Designing a helical minibinder against Oscillospiraceae Smc

The site on the chromosome partition protein Smc from Oscillospiraceae posed a problem of mixed chemistry. A long helical face of aliphatic and aromatic side chains lay beside loops and charged residues, so a binder had to cover the greasy surface while accommodating its polar borders. All structures and binding changes described here were computed, and none was measured.

Target sequence, possibly one domain of the protein: MEMLAAKYSDDPEKLLPEAGALESARAYREKKVKPILAGIVKVLRSVYHAYLDLASKFDRLQSSYNREVSKNNTLSDRLGDVVSENRALRNVADDFERVSRAYGPERVAATVEAAKRQEQAEKEQKRVVRQRYDRVSR

Starting binder, 70 residues in two helices: SPEKLEKELIKAIKKLMKNLFTLIKLSKKLNKATNPKEKKKIMEEIKKTLKESRELIKKIEKLLKELDKQ

A model of the two together, with the target as the first chain:
Amino acid sequence: MEMLAAKYSDDPEKLLPEAGALESARAYREKKVKPILAGIVKVLRSVYHAYLDLASKFDRLQSSYNREVSKNNTLSDRLGDVVSENRALRNVADDFERVSRAYGPERVAATVEAAKRQEQAEKEQKRVVRQRYDRVSR
Amino acid sequence: SPEKLEKELIKAIKKLMKNLFTLIKLSKKLNKATNPKEKKKIMEEIKKTLKESRELIKKIEKLLKELDKQ
């Protein structure tokens, strides 16, 4: 595009010369008009191909941008959820600390350990029962 | 009338040349644009100018063919 602008004057009227005083209409068309037209058509074909390539790249970029915006919104929502959960867990931890001071840290720790052992024993019993059932049902 | 056809031919070619300069100007604007909305607007104008230019080329070719019969 820039090279063609350098070849052609700023005035489009000057690009198409006038017919000579003794020049026939046919000679004017063949020698002056048709060569200029051929040059213009070549440039326009080049511009059309460049436009199609750019339009395709623009569409792909827009699609990529839309995907990144969607990903960003998802991550922002997940961050918000994690922050909210962290606050809730911190509040529970603070209340647990209050209970521990009130009842005694060692007693509370022993109670927690006893509860954990009971939960593990119940979980193991359910697993053993399920294994017997699966073996009989074979 | 041959005179009318010659006048129409010259007018069409001058408009086609004007469209070529318009495409050059739009290409320079497109290279400088940074805003996607502005880029899309310039690309639509290029598309319209190219479409008009293709129609002008068809008209010019028809006029040349008619004039060569005379």

Trial 1. With K28L, the binder was predicted to grip the target about as well as the starting design did. K28, on the binder's first helix, had no stable contact, and leucine only grazed target E2. A hydrophobic side chain probably had little to bury beside this acidic residue, and the swap was not kept.

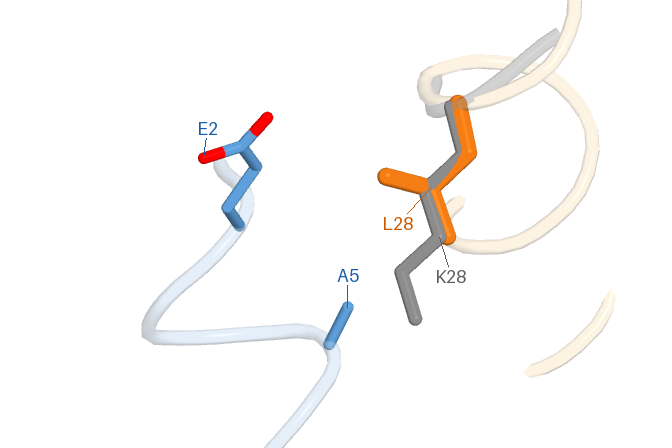
K28L near target E2 and A5, with the old side chain gray, the new one orange and target residues blue, as in all the close-ups. Each close-up shows one of several predicted models, with close polar atoms joined by dashes; only those that persist from model to model count as bonds in the text.

Trial 2. Predicted effect on affinity, L20A/F21K/L23G/R54M: strongly detrimental. Binder L20 had rested on target V43, and binder F21 on the target's Y8, S9, D10 and P12, while L23 and R54 made only glancing contact. The variant could not be placed reliably. Losing three neighboring hydrophobic side chains was a plausible cause, though no single swap could be blamed.

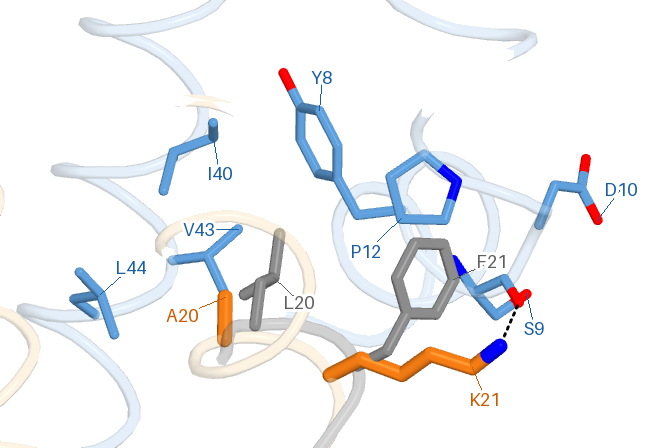
F21K and L20A beside target Y8, S9, D10, P12 and V43.

Trial 3. With I10E/M17A/L20A/K47A, the binder was expected to hold the target less well. Binder I10 had packed against target L16, M17 against target L15 and I40, and L20 against target V43. Their replacements only brushed the surface, whereas binder A47 still met target Y51. Thinner hydrophobic packing along the first helix probably explained the loss.

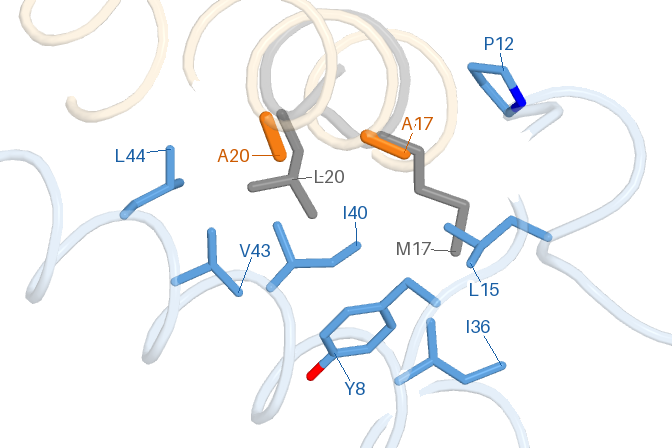
M17A and L20A facing target L15, I40, V43 and L44.

Trial 4. Once L9H/I10L/I46N/L50M was adopted, predicted binding became much looser. Binder L9 and I10 had lain against target R29 and L16, respectively. On the second helix, I46 and L50 had shared target Y51, with L50 also reaching target Y48. No dependable binding arrangement emerged. Polar groups at 9 and 46 may have suited these packing sites poorly, but the swaps were not separated.

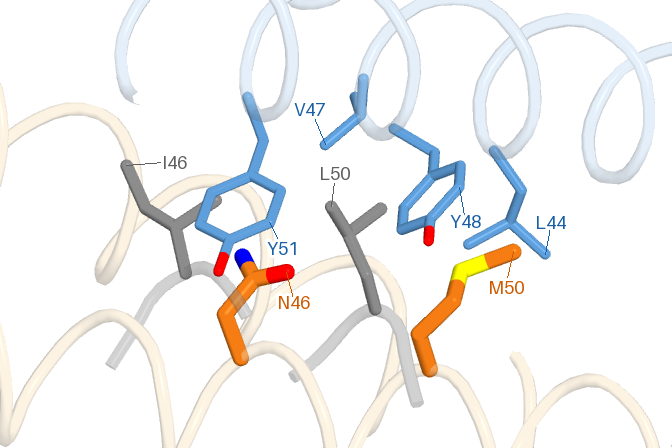
L50M and I46N near target V47, Y48 and Y51.

Trial 5. Predicted effect on affinity, L50V: detrimental. Binder L50 had fitted against target Y48 and Y51, and with valine the position of the binder became uncertain. Valine is nonpolar but shorter and branched close to the backbone, so it may have failed to reach the rings.

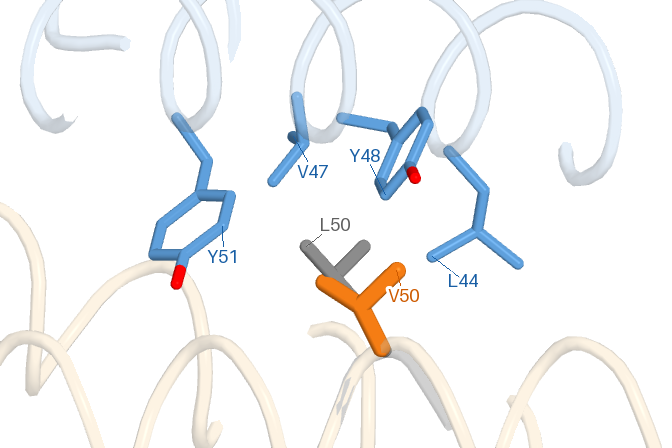
L50V beside target L44, V47, Y48 and Y51.

Trial 6. With L64Y, the binder was predicted to grip the target better. Binder L64, late in the second helix, had packed against target K34. Tyrosine kept that contact, leaned on target R29 and formed a hydrogen bond to its backbone. A ring with a polar tip seemed well suited to these long charged side chains, even though binder D68 lost its salt bridge to target K34. This became the best design so far.

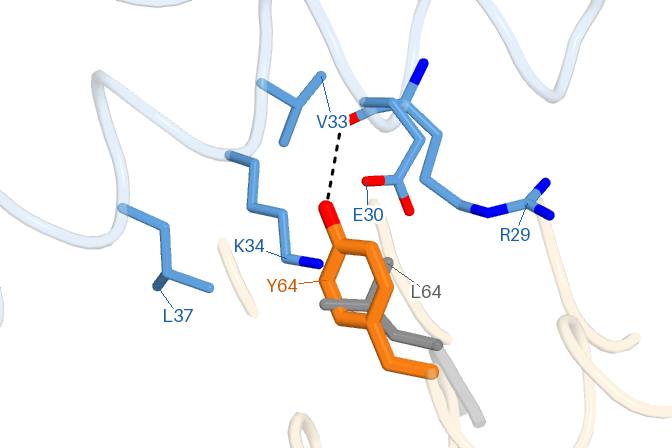
L64Y among target R29, E30, V33, K34 and L37.

Trial 7. Once L23G was adopted, the binder was expected to bind much more loosely than the best design so far. Binder L23 had covered target V47, and glycine made no lasting contact. The binder shifted, parting its L20 from target V43, F21 from target D10 and L30 from target L54. With these neighbors, leucine apparently helped seat the first helix.

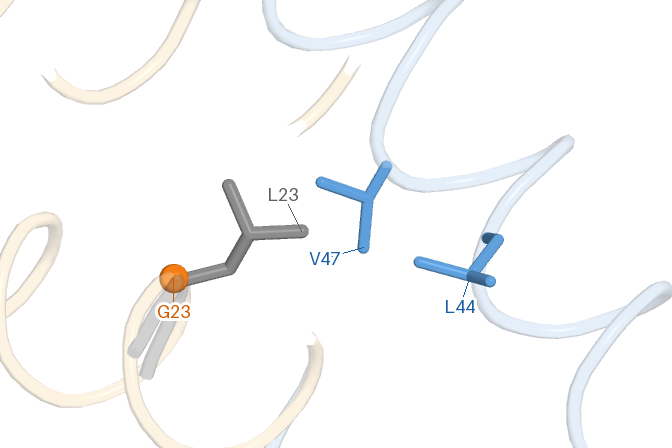
L23G opposite target L44 and V47.

Trial 8. Predicted effect on affinity, M17A/L20M/L23G/I24V: beneficial. Binder A17 retained target L15 but gave up methionine's contacts with target L16 and I40. Binder M20 covered target Y8, I40, V43 and L44, as leucine had, and G23 only skimmed target V47. At binder position 24, contact moved from target A5 to M1 and E2, which binder K28 now also met.

Smaller side chains around a flexible methionine may have let the helix settle differently, which would explain why glycine was tolerated here despite trial 7. No swap could take sole credit, and all four entered the best design so far.

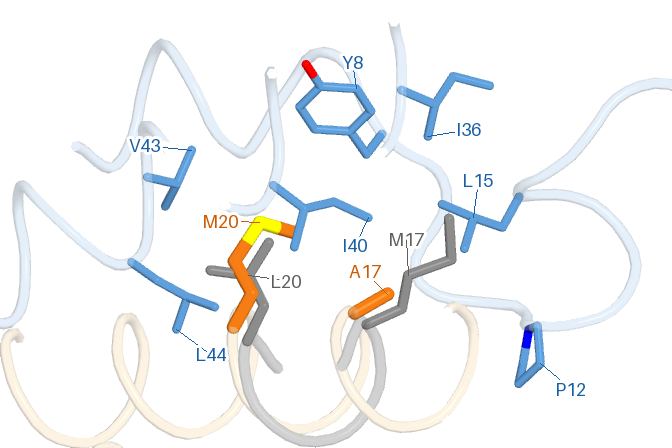
L20M and M17A near target Y8, L15, I40, V43 and L44.

Trial 9. With I10G/R54K/Y64V/L67M, the modelled grip was far worse, and no trustworthy complex was obtained. Binder I10 had contacted target L16, Y64 and L67 had flanked target R29, and R54 had scarcely reached target Y48. Glycine offered no side chain for packing and valine could not reproduce tyrosine's hydrogen bond, so either might have contributed.

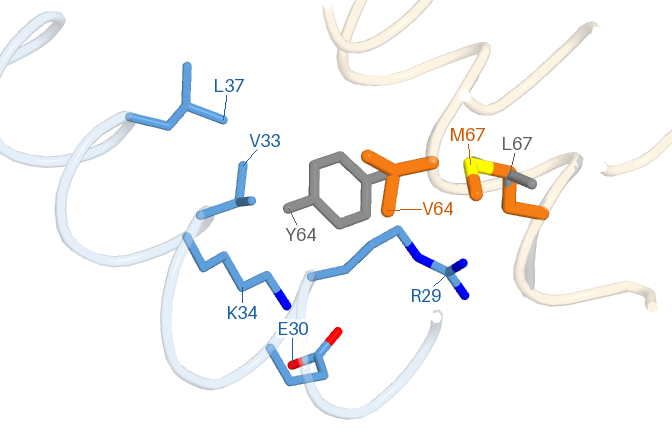
Y64V and L67M near target R29 and K34, with the variant laid onto the earlier design's pose.

Trial 10. Once E6D/M20R/S27N/L30V was adopted, the binder was predicted to bind about as before. Binder D6 preserved the salt bridge to target R29, V30 still met target L54, and N27 loosened serine's contact with target M1. Binder R20 covered the same patch as methionine, presumably using its long aliphatic stem, while F21 slipped off target Y8 and S9. The swaps were not carried forward.

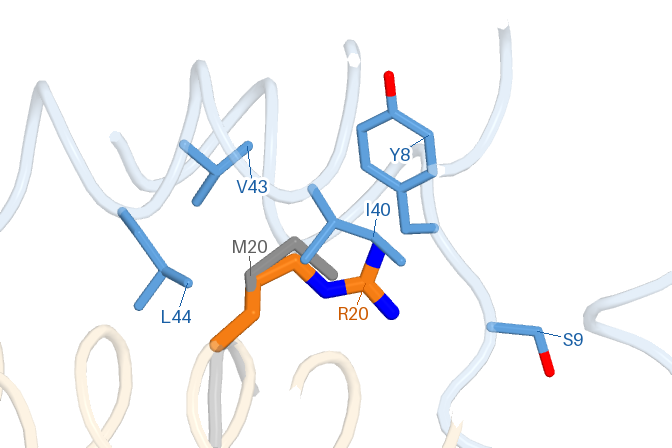
M20R against target Y8, I40, V43 and L44.

Trial 11. Predicted effect on affinity, I13V/K14D/M20R/S53V: strongly detrimental. Binder K14 had formed a salt bridge with target E13, S53 had sat against target L44, and I13 had lightly touched the hydrophobic face. The variant found no convincing placement. Since R20 had been tolerated in trial 10, the other swaps were likelier causes, notably an aspartate that could repel target E13.

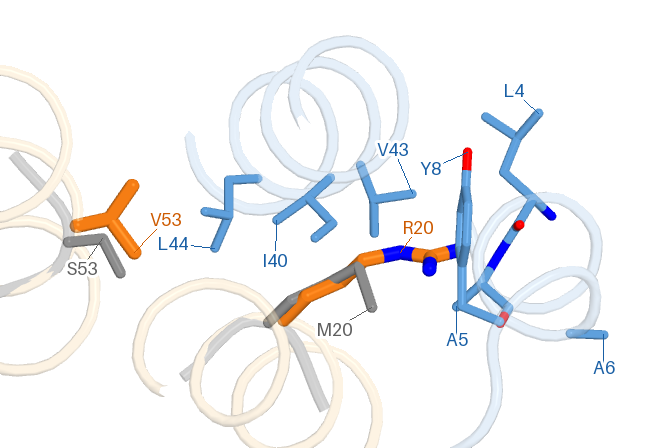
M20R and S53V near target Y8, I40, V43 and L44, with the variant superimposed on the earlier design's pose.

Trial 12. With A17I/M20V/F21W/L67Q, the binder was expected to grip the target far worse. Binder I17 added contacts with target P12 and I40, and Q67 gained a hydrogen bond to target R29. However, binder V20 and W21 both lost target Y8, with the tryptophan lying on target A5 and D10. Binder I10 also left target L16. The redistributed bulk may have unsettled the first helix, outweighing the new contacts.

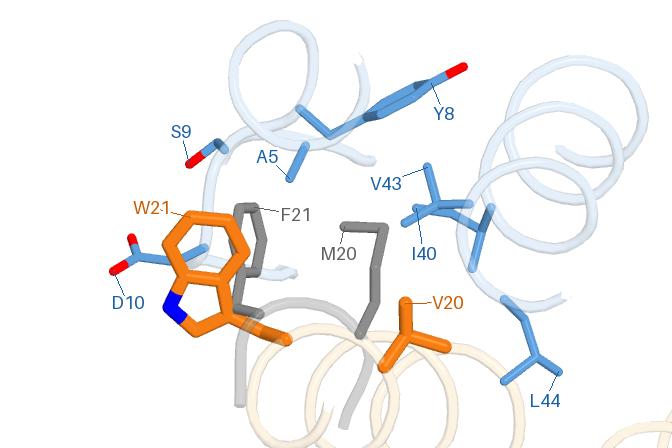
M20V and F21W near target A5, Y8, D10, I40 and L44.

Trial 13. Once L50N was adopted, computed binding became much looser. Binder L50 had nestled among target V47, Y48 and Y51, and the asparagine variant had no reliable bound position. Burying an amide there was probably costly. Together with trial 5, this suggested that the site needed both leucine's reach and its nonpolar character.

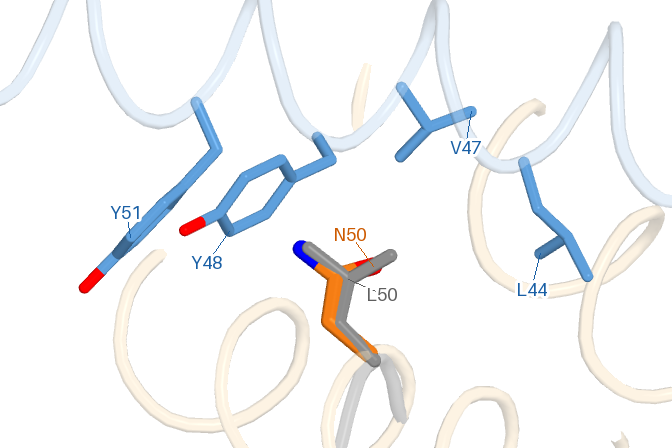
L50N beside target V47, Y48 and Y51, with the variant overlaid on the earlier design's pose.

Trial 14. Predicted effect on affinity, M20G: detrimental. Binder M20 had spanned target Y8, I40, V43 and L44, whereas glycine barely reached V43 and L44. The swap probably left a hydrophobic hollow unfilled, and a second glycine so near binder G23 may also have weakened the helix.

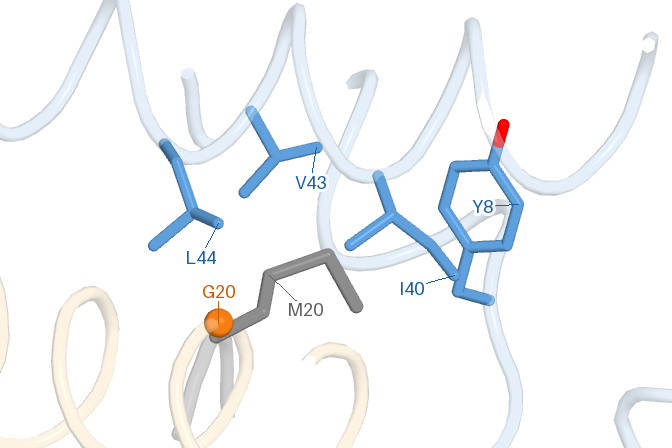
M20G facing target Y8, I40, V43 and L44.

Trial 15. With A17V, the binder was predicted to hold the target less well. Valine kept alanine's contact with target L15 and added target I40, while binder V24 lost target E2. These contacts did not clearly explain the result, although valine's branching is less favorable in a helix.

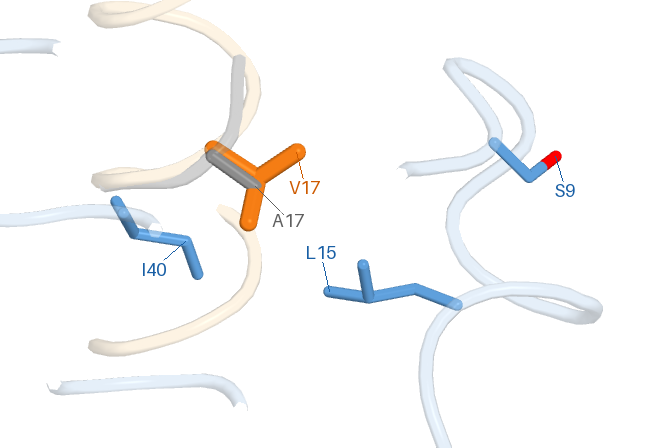
A17V near target S9, L15 and I40.

Trial 16. Once I10L was adopted, the binder was expected to bind much more loosely. Binder I10 had packed against target L16, and the leucine variant could not be docked with confidence. The contacts did not explain so large an effect from an isomer, but this swap alone might have accounted for the loss in trial 4.

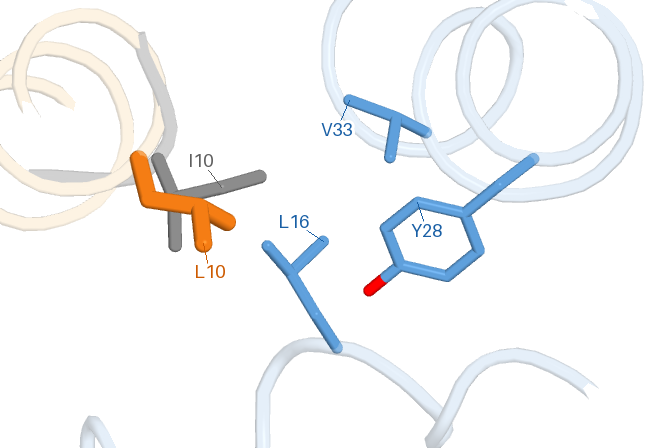
I10L near target L16, Y28 and V33, with the variant laid onto the earlier design's pose.

Trial 17. Predicted effect on affinity, I10H: beneficial. Histidine kept isoleucine's contact with target L16 and also reached target Y28. Further along the helix, binder A17 gained target I40 and M20 gained target A5. A flat ring may have fitted beside the tyrosine better than either aliphatic isomer, suggesting that shape mattered more than hydrophobicity. This became the best design so far.

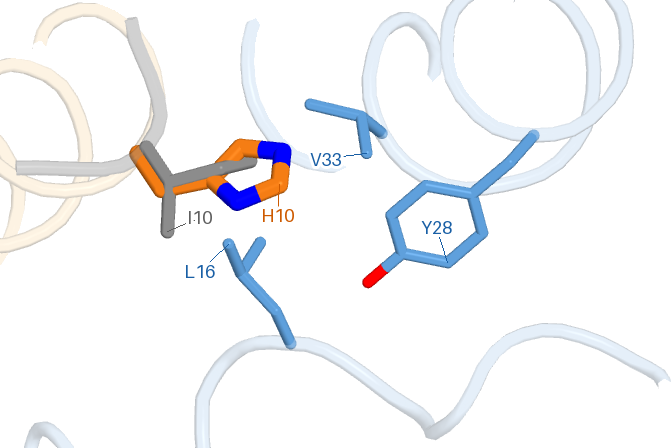
I10H beside target L16, Y28 and V33.

Trial 18. With L9K/V24I/L30V/K40R, the predicted grip was far worse, and the binder's placement was unresolved. Binder L9 had packed on target R29, V24 on target M1 and E2, L30 on target L54, and K40 on target F58. Lysine at 9 could have been repelled by target R29, though the combined swaps left the cause open.

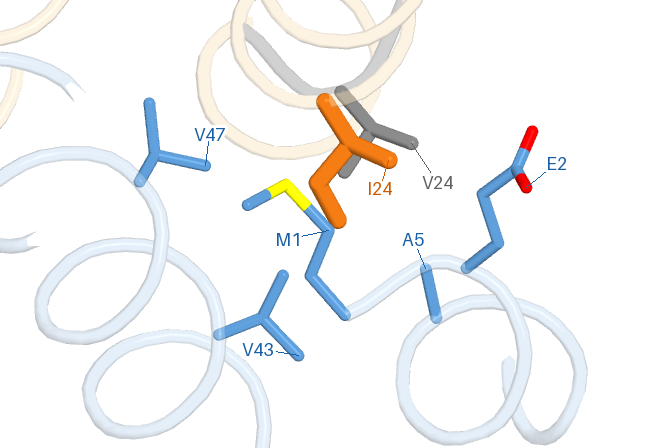
V24I near target M1, E2 and A5, with the variant superimposed on the earlier design's pose.

The best design overall came from trial 17 and carried I10H/M17A/L20M/L23G/I24V/L64Y. Its predicted binding was far better than that of the starting design, and its interface was modelled with confidence.

Final binder sequence: SPEKLEKELHKAIKKLAKNMFTGVKLSKKLNKATNPKEKKKIMEEIKKTLKESRELIKKIEKLYKELDKQ

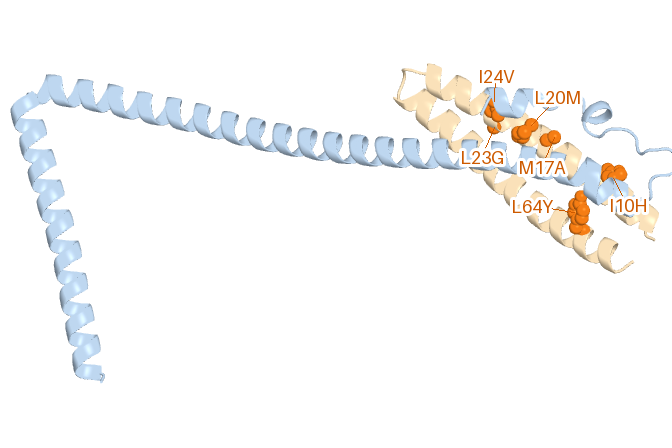
The final complex, with the target pale blue, the binder pale orange and side chains that differ from the start shown as orange spheres.

The predictions favored a binder that filled the target's hydrophobic face with well-fitted side chains. Single swaps supported leucine at binder position 50 against target V47, Y48 and Y51, and a long side chain such as methionine at 20 across target Y8, I40, V43 and L44. At the borders they favored rings with polar atoms: histidine at 10 beside target L16 and Y28, and tyrosine at 64, hydrogen-bonded to the backbone of target R29. Binder F21 on the loop around target S9, and the salt bridges from binder E6 to target R29 and binder K14 to target E13, persisted but were never tested alone.

The swaps to avoid, by these predictions, were valine or asparagine at binder position 50, glycine at 20, leucine at 10 and valine in place of A17. Glycine at 23 was favored only together with A17, M20 and V24, so that stretch was best treated as one packing unit.